# A minibinder along a strand and helix of an N-acetyltransferase

The surface we are looking at lies on an N-acetyltransferase family protein, where the first strand runs beside a helix. A 67-residue minibinder was modelled over it. Every structure and outcome here came from computation, and nothing was measured.

Target sequence: MKIRPMTSADWPAVAQIYLEGIETGFATFEKQVPSYEDWNKAHTSNCRLVAQEGNSVMGWAALSPVSGRCVYGGVAEVSVYVSKEHWGKKVGSKLLFALIESSEEEGFWTLQSGIFPENEASVKIHLQCGFRQIGFRERIGKLDGEWKDNLIFERRSSRVGAN

Starting binder: QEIYYLSFRPDDDSPYEYYFFDEDDDEDEIEELAREALAEFLAQVDDPAARERAERAFDDFLRRLRQ

Backbone model:
Amino acid sequence: MKIRPMTSADWPAVAQIYLEGIETGFATFEKQVPSYEDWNKAHTSNCRLVAQEGNSVMGWAALSPVSGRCVYGGVAEVSVYVSKEHWGKKVGSKLLFALIESSEEEGFWTLQSGIFPENEASVKIHLQCGFRQIGFRERIGKLDGEWKDNLIFERRSSRVGAN
Amino acid sequence: QEIYYLSFRPDDDSPYEYYFFDEDDDEDEIEELAREALAEFLAQVDDPAARERAERAFDDFLRRLRQ
């Protein structure tokens, strides 16, 4: 399995995998895949990864800012999505590992994830990668007529901003 | 449980590429896959410093694999 920088040519595969995640009903509050332009604007220009096997994109990972305030410039939210065809192959854990390494290289000191409790695979992957649960948001948003809980996970780098 | 991987980059301004290996595989199979990953990277990169760093990363990986 190879994990490499995402390019704009990957967008068709990235969008399809994102759609699969939305269709699960337990991966995101998003209801539809954005345009590439909107997605590109919403995510950091660095720390964009795809996992591939041969010429097939298996999954993707990216960061989005948590705040426009400069004091939080090293804090980002994680997105990790794996094609349904490639579930159970540890693609998500490898993407998250590589995303953490890339984030520290780029000066990010804290990563955060909002996870639906029923997304047990994502919870397991985050715990394995050194995230800890820092909160539980009870019935924080409504998705398709149902109130959804959200777990908050966070990882503080021991290397970036250690001083 | 450690994660076995190699990471290479074409130059100091480029992001890393990562190659992951299953630690439950035979050591000879992992070494073969790691040599293929190094060969793939070296085929795309001319910078002598980047090539030397990749070869050192590969050698360090083999020492850990075989200990």
């Amino acid at each position: 399995m190879k994990i490499r920088p995402m390019t704009s040519a990957d967008w068709p595969a990235v969008a399809q995998i994102y759609l699969e995640g939305i269709e699960t009903g337990f991966a995101t509050f998003e209801k539809q895949v954005p345009s590439y332009e909107d997605w590109n604007k919403a995510h950091t220009s660095n720390c964009r990864l795809v996992a591939q096997e041969g010429n097939s994109v298996m999954g993707w990972a990216a960061l989005s800012p948590v705040s426009g305030r400069c004091v939080y410039g090293g804090v980002a939210e994680v997105s990790v999505y794996v094609s349904k065809e490639h579930w159970g192959k540890k693609v998500g854990s490898k993407l998250l590992f590589a995303l953490i390494e890339s984030s520290e290289e780029e000066g990010f000191w804290t990563l955060q994830s909002g996870i639906f409790p029923e997304n047990e695979a994502s919870v397991k992957i985050h715990l394995q990668c050194g995230f800890r649960q820092i909160g539980f948001r009870e019935r924080i948003g409504k998705l398709d007529g149902e109130w959804k809980d959200n777990l908050i996970f966070e990882r503080r780098s021991s290397r970036v901003g250690a001083n | 449980q450690e994660i076995y991987y190699l990471s290479f980059r074409p130059d100091d301004d480029s992001p890393y590429e990562y190659y992951f290996f299953d630690e439950d595989d035979d050591e000879d199979e992992i070494e073969e896959l790691a040599r293929e990953a190094l060969a793939e990277f070296l085929a795309q990169v001319d910078d002598p410093a980047a090539r030397e760093r990749a070869e050192r990363a590969f050698d360090d990986f083999l020492r850990r694999l075989r200990q």

At the start, the binder's second strand paired with the target's first, through backbone hydrogen bonds from binder Tyr18 and Phe20 to target Ile3 and Met1. Each mutant was built on the best design so far, the incumbent, and compared with it.

## Phe20 to Asp, Glu40 to Gln

Put simply, aspartate in place of Phe20 and glutamine in place of Glu40 made the binder stick far less tightly in the prediction. No reliable pose emerged. Phe20 had nestled among target Ile3, Lys94, Phe97 and Ala98, probably a poor home for a charge, and Glu40, on the binder's first helix, had formed a salt bridge with target Lys2.

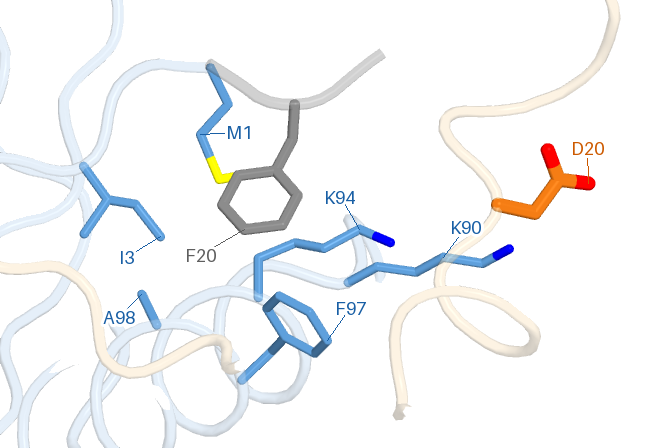
Asp20 overlaid on the earlier pose near target Ile3 and Phe97, with the old side chain gray, the new orange and target residues blue. The close-ups each come from a single predicted structure, whose polar contacts are dashed; the text counts only contacts that most of the models share.

## Tyr16 to Phe, Tyr18 to Phe

With phenylalanine in place of both Tyr16 and Tyr18, predicted association was disfavored relative to the incumbent. Loop residue Tyr16 had touched target Glu105, and Tyr18 target Ala98 and Glu101. Only the hydroxyls were removed, and the uncertain pose left the loss unexplained.

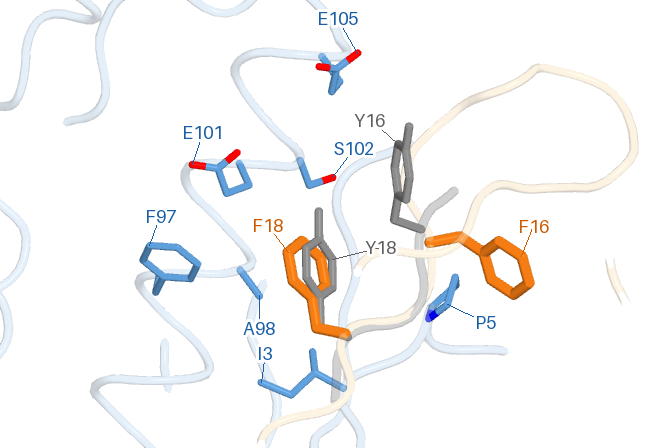
Phe16 and Phe18 with target Ala98, Glu101 and Glu105.

## Arg9 to Asn, Tyr18 to Phe

The computed binding verdict on asparagine in place of Arg9 and phenylalanine in place of Tyr18: worsened. Arg9, in a loop, had no steady contact, though its charge may have suited the target helix's glutamates. The mutant could not be placed reliably.

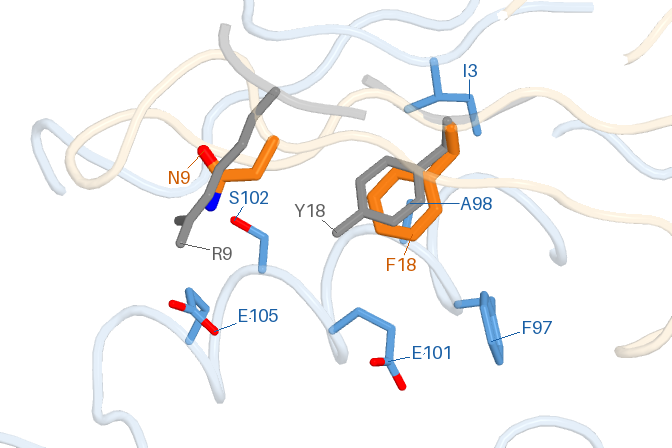
The Asn9, Phe18 mutant with target Glu101 and Glu105.

## Tyr5 to Leu, Glu40 to Gln

With leucine in place of Tyr5 and glutamine in place of Glu40, the binder was expected to grip more loosely than the incumbent. Its position was unclear. Losing either the first-strand ring against target Phe97 or the charge facing target Lys2 could have been responsible.

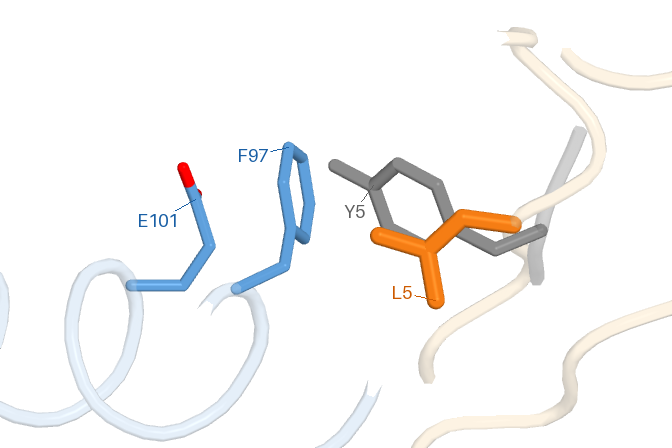
Leu5 with target Phe97 and Glu101.

## Phe20 to Gly, Glu40 to Val

What glycine in place of Phe20 and valine in place of Glu40 did to predicted binding was weaken it greatly. No convincing complex formed. Glycine offers no side chain to fill the space by target Ile3 and Phe97, and valine cannot form a salt bridge with target Lys2.

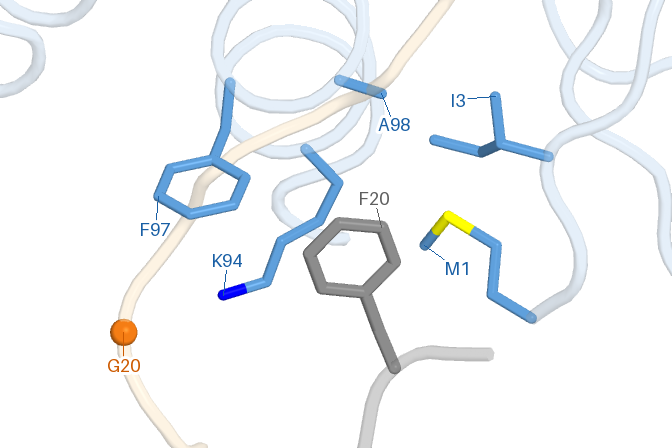
Gly20 overlaid on the earlier pose near target Ile3 and Phe97.

## Tyr18 to Glu, Phe20 to Trp

Computationally, the mutant with glutamate in place of Tyr18 and tryptophan in place of Phe20 bound very unfavorably compared with the incumbent. Without a dependable pose, we can only infer that target Glu101 repelled the acid, or that tryptophan overfilled Phe20's space.

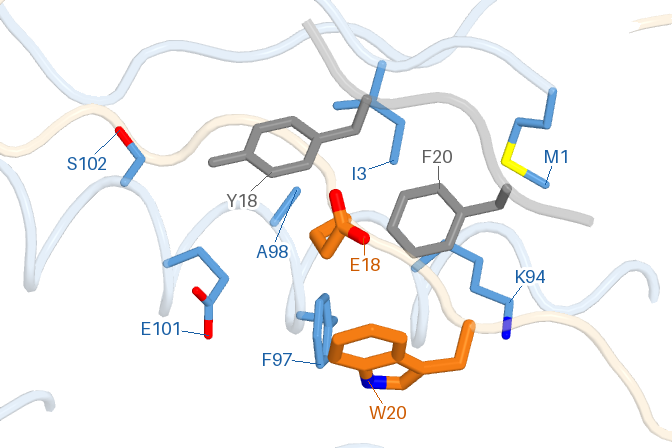
Glu18 and Trp20 overlaid on the earlier pose near target Phe97 and Glu101.

## Arg9 to Glu, Tyr18 to Leu

In short, glutamate in place of Arg9 and leucine in place of Tyr18 made the modelled binder stick less tightly. Its placement was doubtful. Leucine may have covered target Ala98 less well than a ring, or the added acid may have suited the acidic helix poorly.

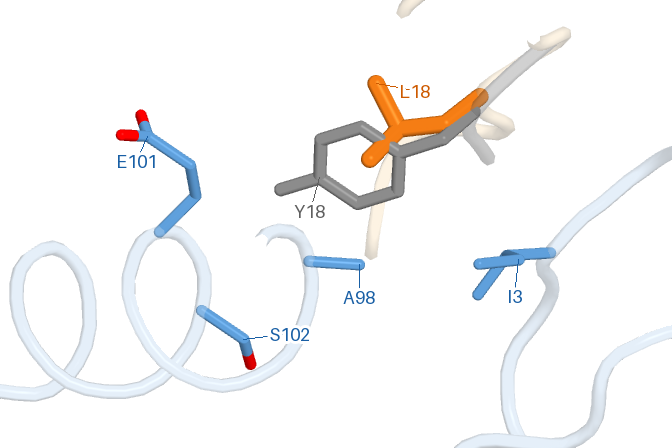
Leu18 with target Ala98 and Glu101.

## Asp47 to Asn, Phe58 to His

With asparagine in place of Asp47 and histidine in place of Phe58, computed association was strongly disfavored. No trustworthy pose remained. Neither loop residue Asp47 nor second-helix Phe58 had steadily touched the target, so contacts do not explain this; perhaps the binder's own fold suffered.

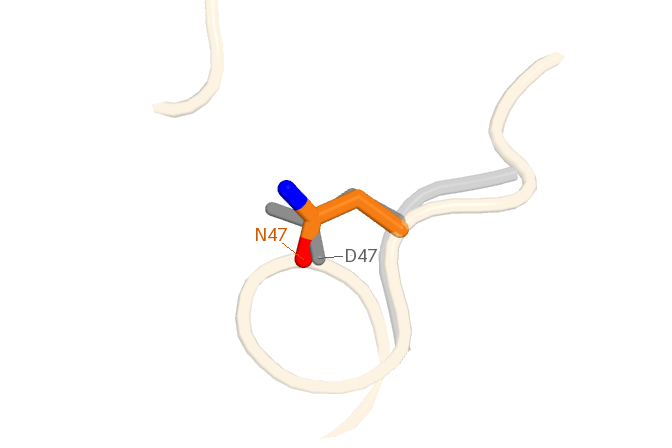
Asn47 overlaid on the earlier pose, with no target residue near enough to draw.

## Ile3 to Gln, Arg9 to Tyr

The predicted verdict on glutamine in place of the binder's Ile3 and tyrosine in place of Arg9: binding worsened. The pose was unresolved. That first-strand isoleucine had leaned on target Phe97, which may favor a nonpolar partner, although the loop also lost a positive charge.

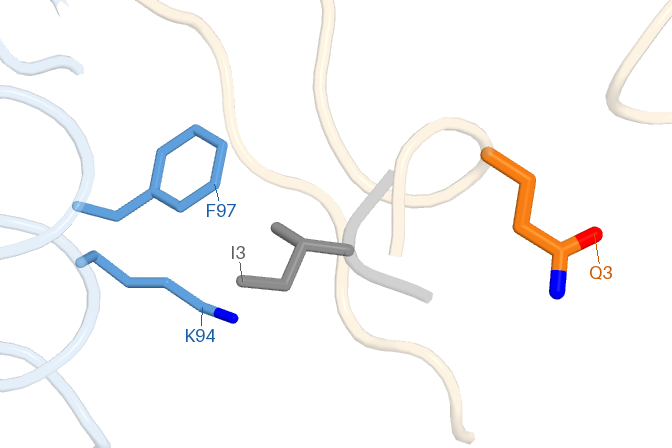
Gln3 overlaid on the earlier pose near target Lys94 and Phe97.

## Glu17 to Ala, Phe20 to Trp

Once alanine stood in place of Glu17 and tryptophan in place of Phe20, the predicted grip was far looser than the incumbent's. The binder found no clear seat. Alanine could not keep Glu17's salt bridge to target Lys2, and tryptophan may again have been too bulky.

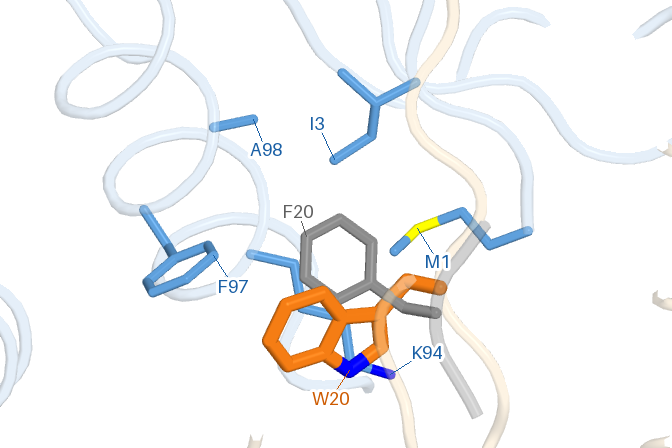
Trp20 with target Ile3, Lys94 and Phe97.

## Tyr18 to Phe, Tyr19 to Phe

Phenylalanine in place of both Tyr18 and Tyr19 left predicted binding about as it was. Phe18 kept the backbone bond and still rested on target Ala98 and Glu101, as Phe19 did on target Lys2. These hydroxyls seemed dispensable here, hinting that the earlier Phe18 mutants suffered from their partner mutations. The starting design remained the incumbent.

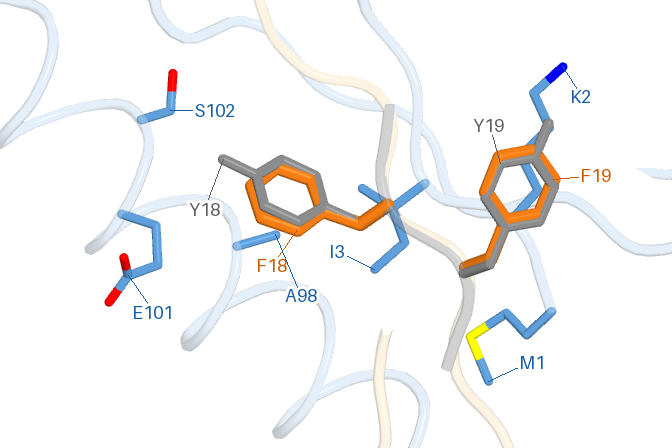
Phe18 and Phe19 with target Lys2, Ala98 and Glu101.

## Tyr16 to Met, Glu17 to Asp

Computationally, the mutant with methionine in place of Tyr16 and aspartate in place of Glu17 bound unfavorably compared with the incumbent. Its arrangement was uncertain. The shorter acid may have reached target Lys2 poorly, or the ring beside target Glu105 may have mattered.

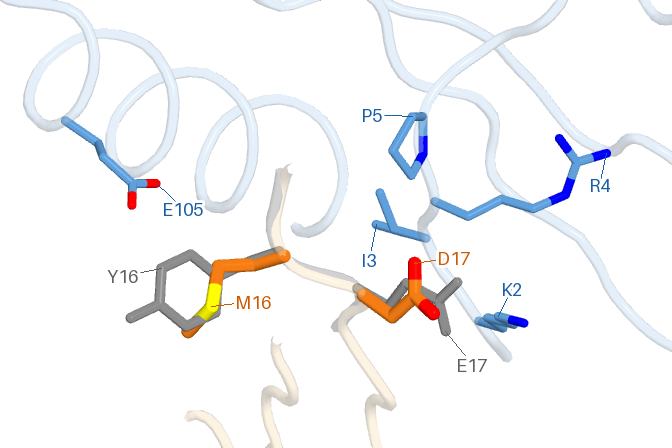
Met16 and Asp17 with target Lys2, Arg4 and Glu105.

## Glu17 to Ile, Tyr18 to Arg

Put simply, isoleucine in place of Glu17 and arginine in place of Tyr18 made the modelled binder stick more tightly. Ile17 gave up a salt bridge but lay against target Lys2 and Arg4, whose long side chains offer nonpolar surface. Arg18 kept the backbone bond and traded tyrosine's packing for a salt bridge with target Glu105. Either could have helped, and both passed into the new incumbent.

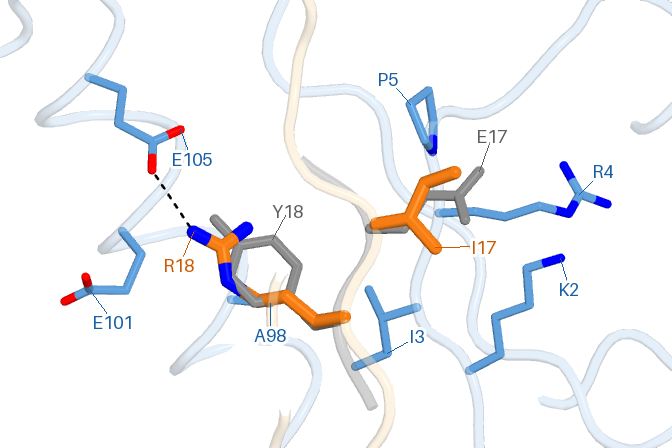
Ile17 and Arg18 with target Lys2, Arg4 and Glu105.

## Arg18 to Asp, Phe20 to Trp

With aspartate in place of Arg18 and tryptophan in place of Phe20, predicted association was heavily disfavored relative to that incumbent. There was no credible pose. Reversing the charge presumably turned attraction to target Glu105 into repulsion, but every Trp20 mutant had fared badly, so the blame could not be divided.

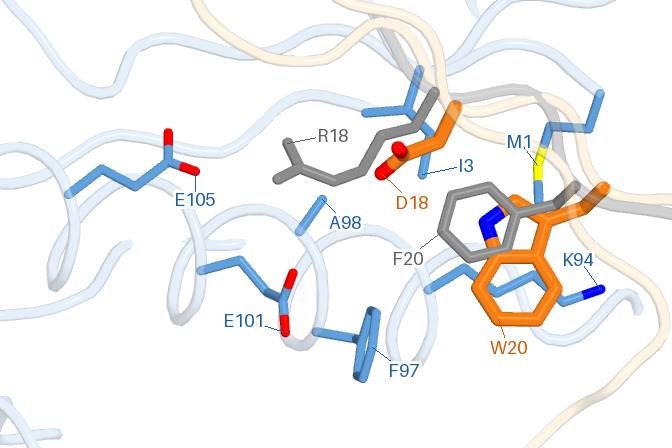
Asp18 and Trp20 with target Phe97, Glu101 and Glu105.

## Ile3 to Trp, Glu40 to Asp

With tryptophan in place of its Ile3 and aspartate in place of Glu40, the binder was expected to grip more tightly than the incumbent. Where isoleucine had touched only target Phe97, the broad indole also covered Ser93 and Lys94. Asp40 preserved the salt bridge to target Lys2. Wider packing is a plausible explanation, though neither mutation was tested alone. Both were carried forward.

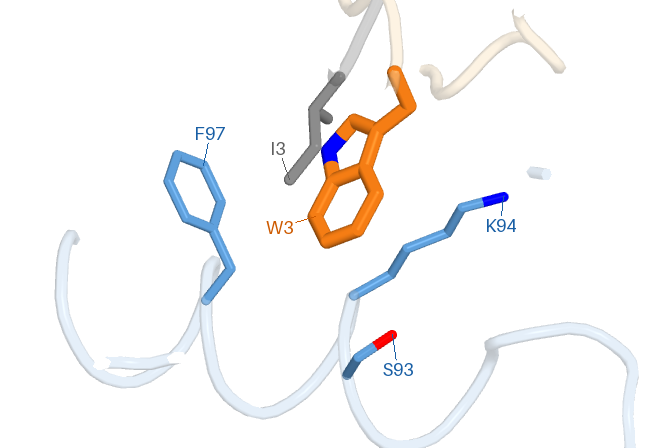
Trp3 with target Ser93, Lys94 and Phe97.

## Ser7 to Lys, Arg18 to Trp

The computed binding verdict on lysine in place of Ser7 and tryptophan in place of Arg18: improved. Ser7, on the first strand, had made no steady contact, whereas Lys7 formed a salt bridge with target Glu101. Trp18 kept the backbone bond and spread over target Ile3, Phe97, Ala98 and Glu101, while binder Arg9 took over the bridge to target Glu105. The pair apparently allowed both packing and charge pairing, and this mutant became the incumbent.

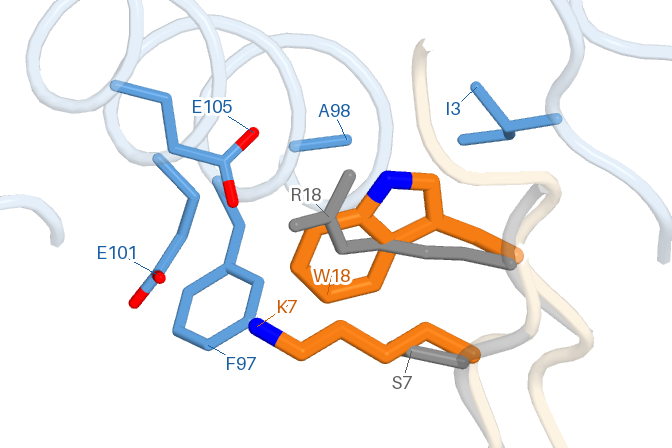
Lys7 and Trp18 with target Ile3, Phe97, Glu101 and Glu105.

## Tyr5 to Gln, Tyr16 to Gln

What glutamine in place of both Tyr5 and Tyr16 did to predicted binding was weaken it. Gln5 still met target Phe97, and position 16 only grazed the target either way. But binder Trp18 stopped packing against target Phe97 and Glu101, instead touching target Leu49 and hydrogen bonding to Glu101. One or both tyrosines may have helped position it.

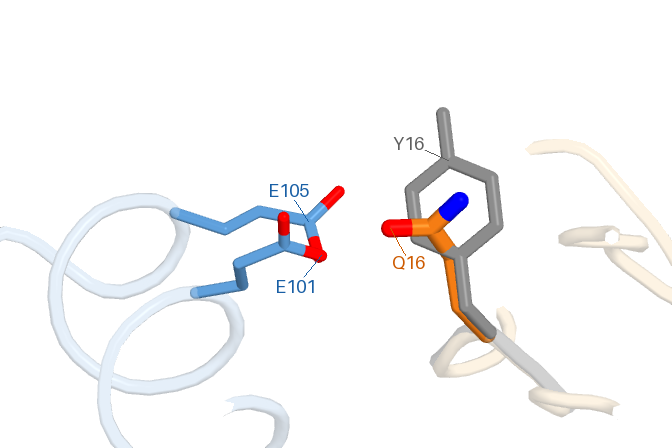
Gln16 with target Glu101 and Glu105.

## Ile17 to Glu, Trp18 to Phe

Computationally, the mutant with glutamate in place of Ile17 and phenylalanine in place of Trp18 bound unfavorably compared with the incumbent. Glu17 regained its salt bridge to target Lys2 but lost touch with Arg4, and the smaller ring no longer packed against target Ile3 or Phe97. The bridge apparently did not repay the lost packing.

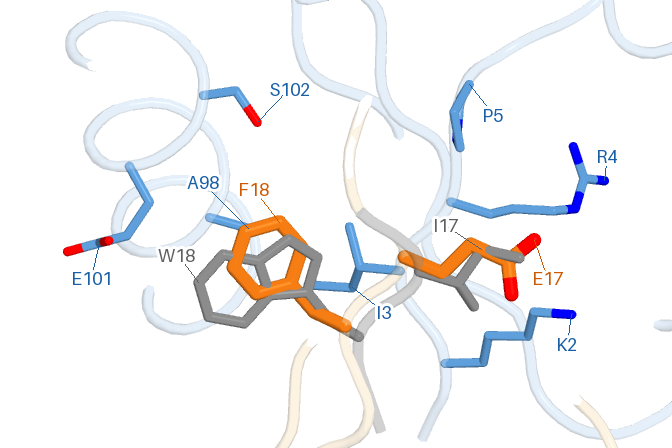
Glu17 and Phe18 with target Lys2, Ile3, Arg4 and Glu101.

## What this target wants

The best design carried Trp3, Lys7, Ile17, Trp18 and Asp40, and its predicted binding was far better than the starting binder's.

Final binder: QEWYYLKFRPDDDSPYIWYFFDEDDDEDEIEELAREALADFLAQVDDPAARERAERAFDDFLRRLRQ

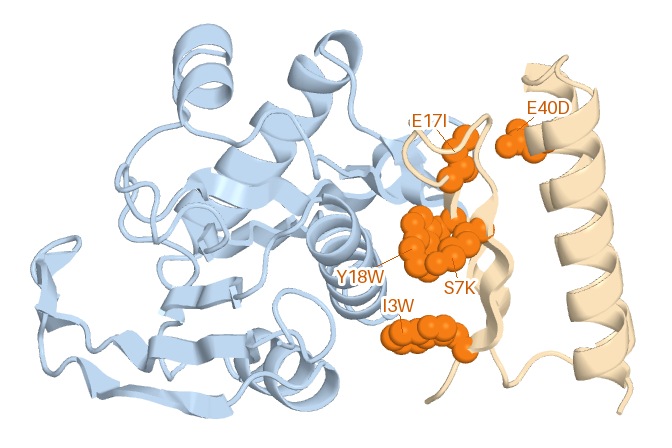
The final complex, with the target pale blue, the binder pale orange and side chains changed from the start as orange spheres.

The predictions favored a paired strand, with binder positions 18 and 20 hydrogen bonded to the backbone of target Ile3 and Met1. Around target Phe97 they favored aromatic binder side chains: tryptophan at 3 and 18, tyrosine at 5 and phenylalanine at 20. Isoleucine suited position 17, and either tyrosine or phenylalanine served at 19.

Around that core, they favored complementary charges: binder Lys7 and Arg9 facing target Glu101 and Glu105, and binder Asp40 and the unmutated Asp22 facing target Lys2 and Lys94.

They disfavored mutants that replaced Phe20, Tyr5, Tyr16 or Arg9, put an acid at 18, removed the acid at 40, or changed Asp47 and Phe58 together. Because the mutations always came in pairs, each single-position preference remains an inference.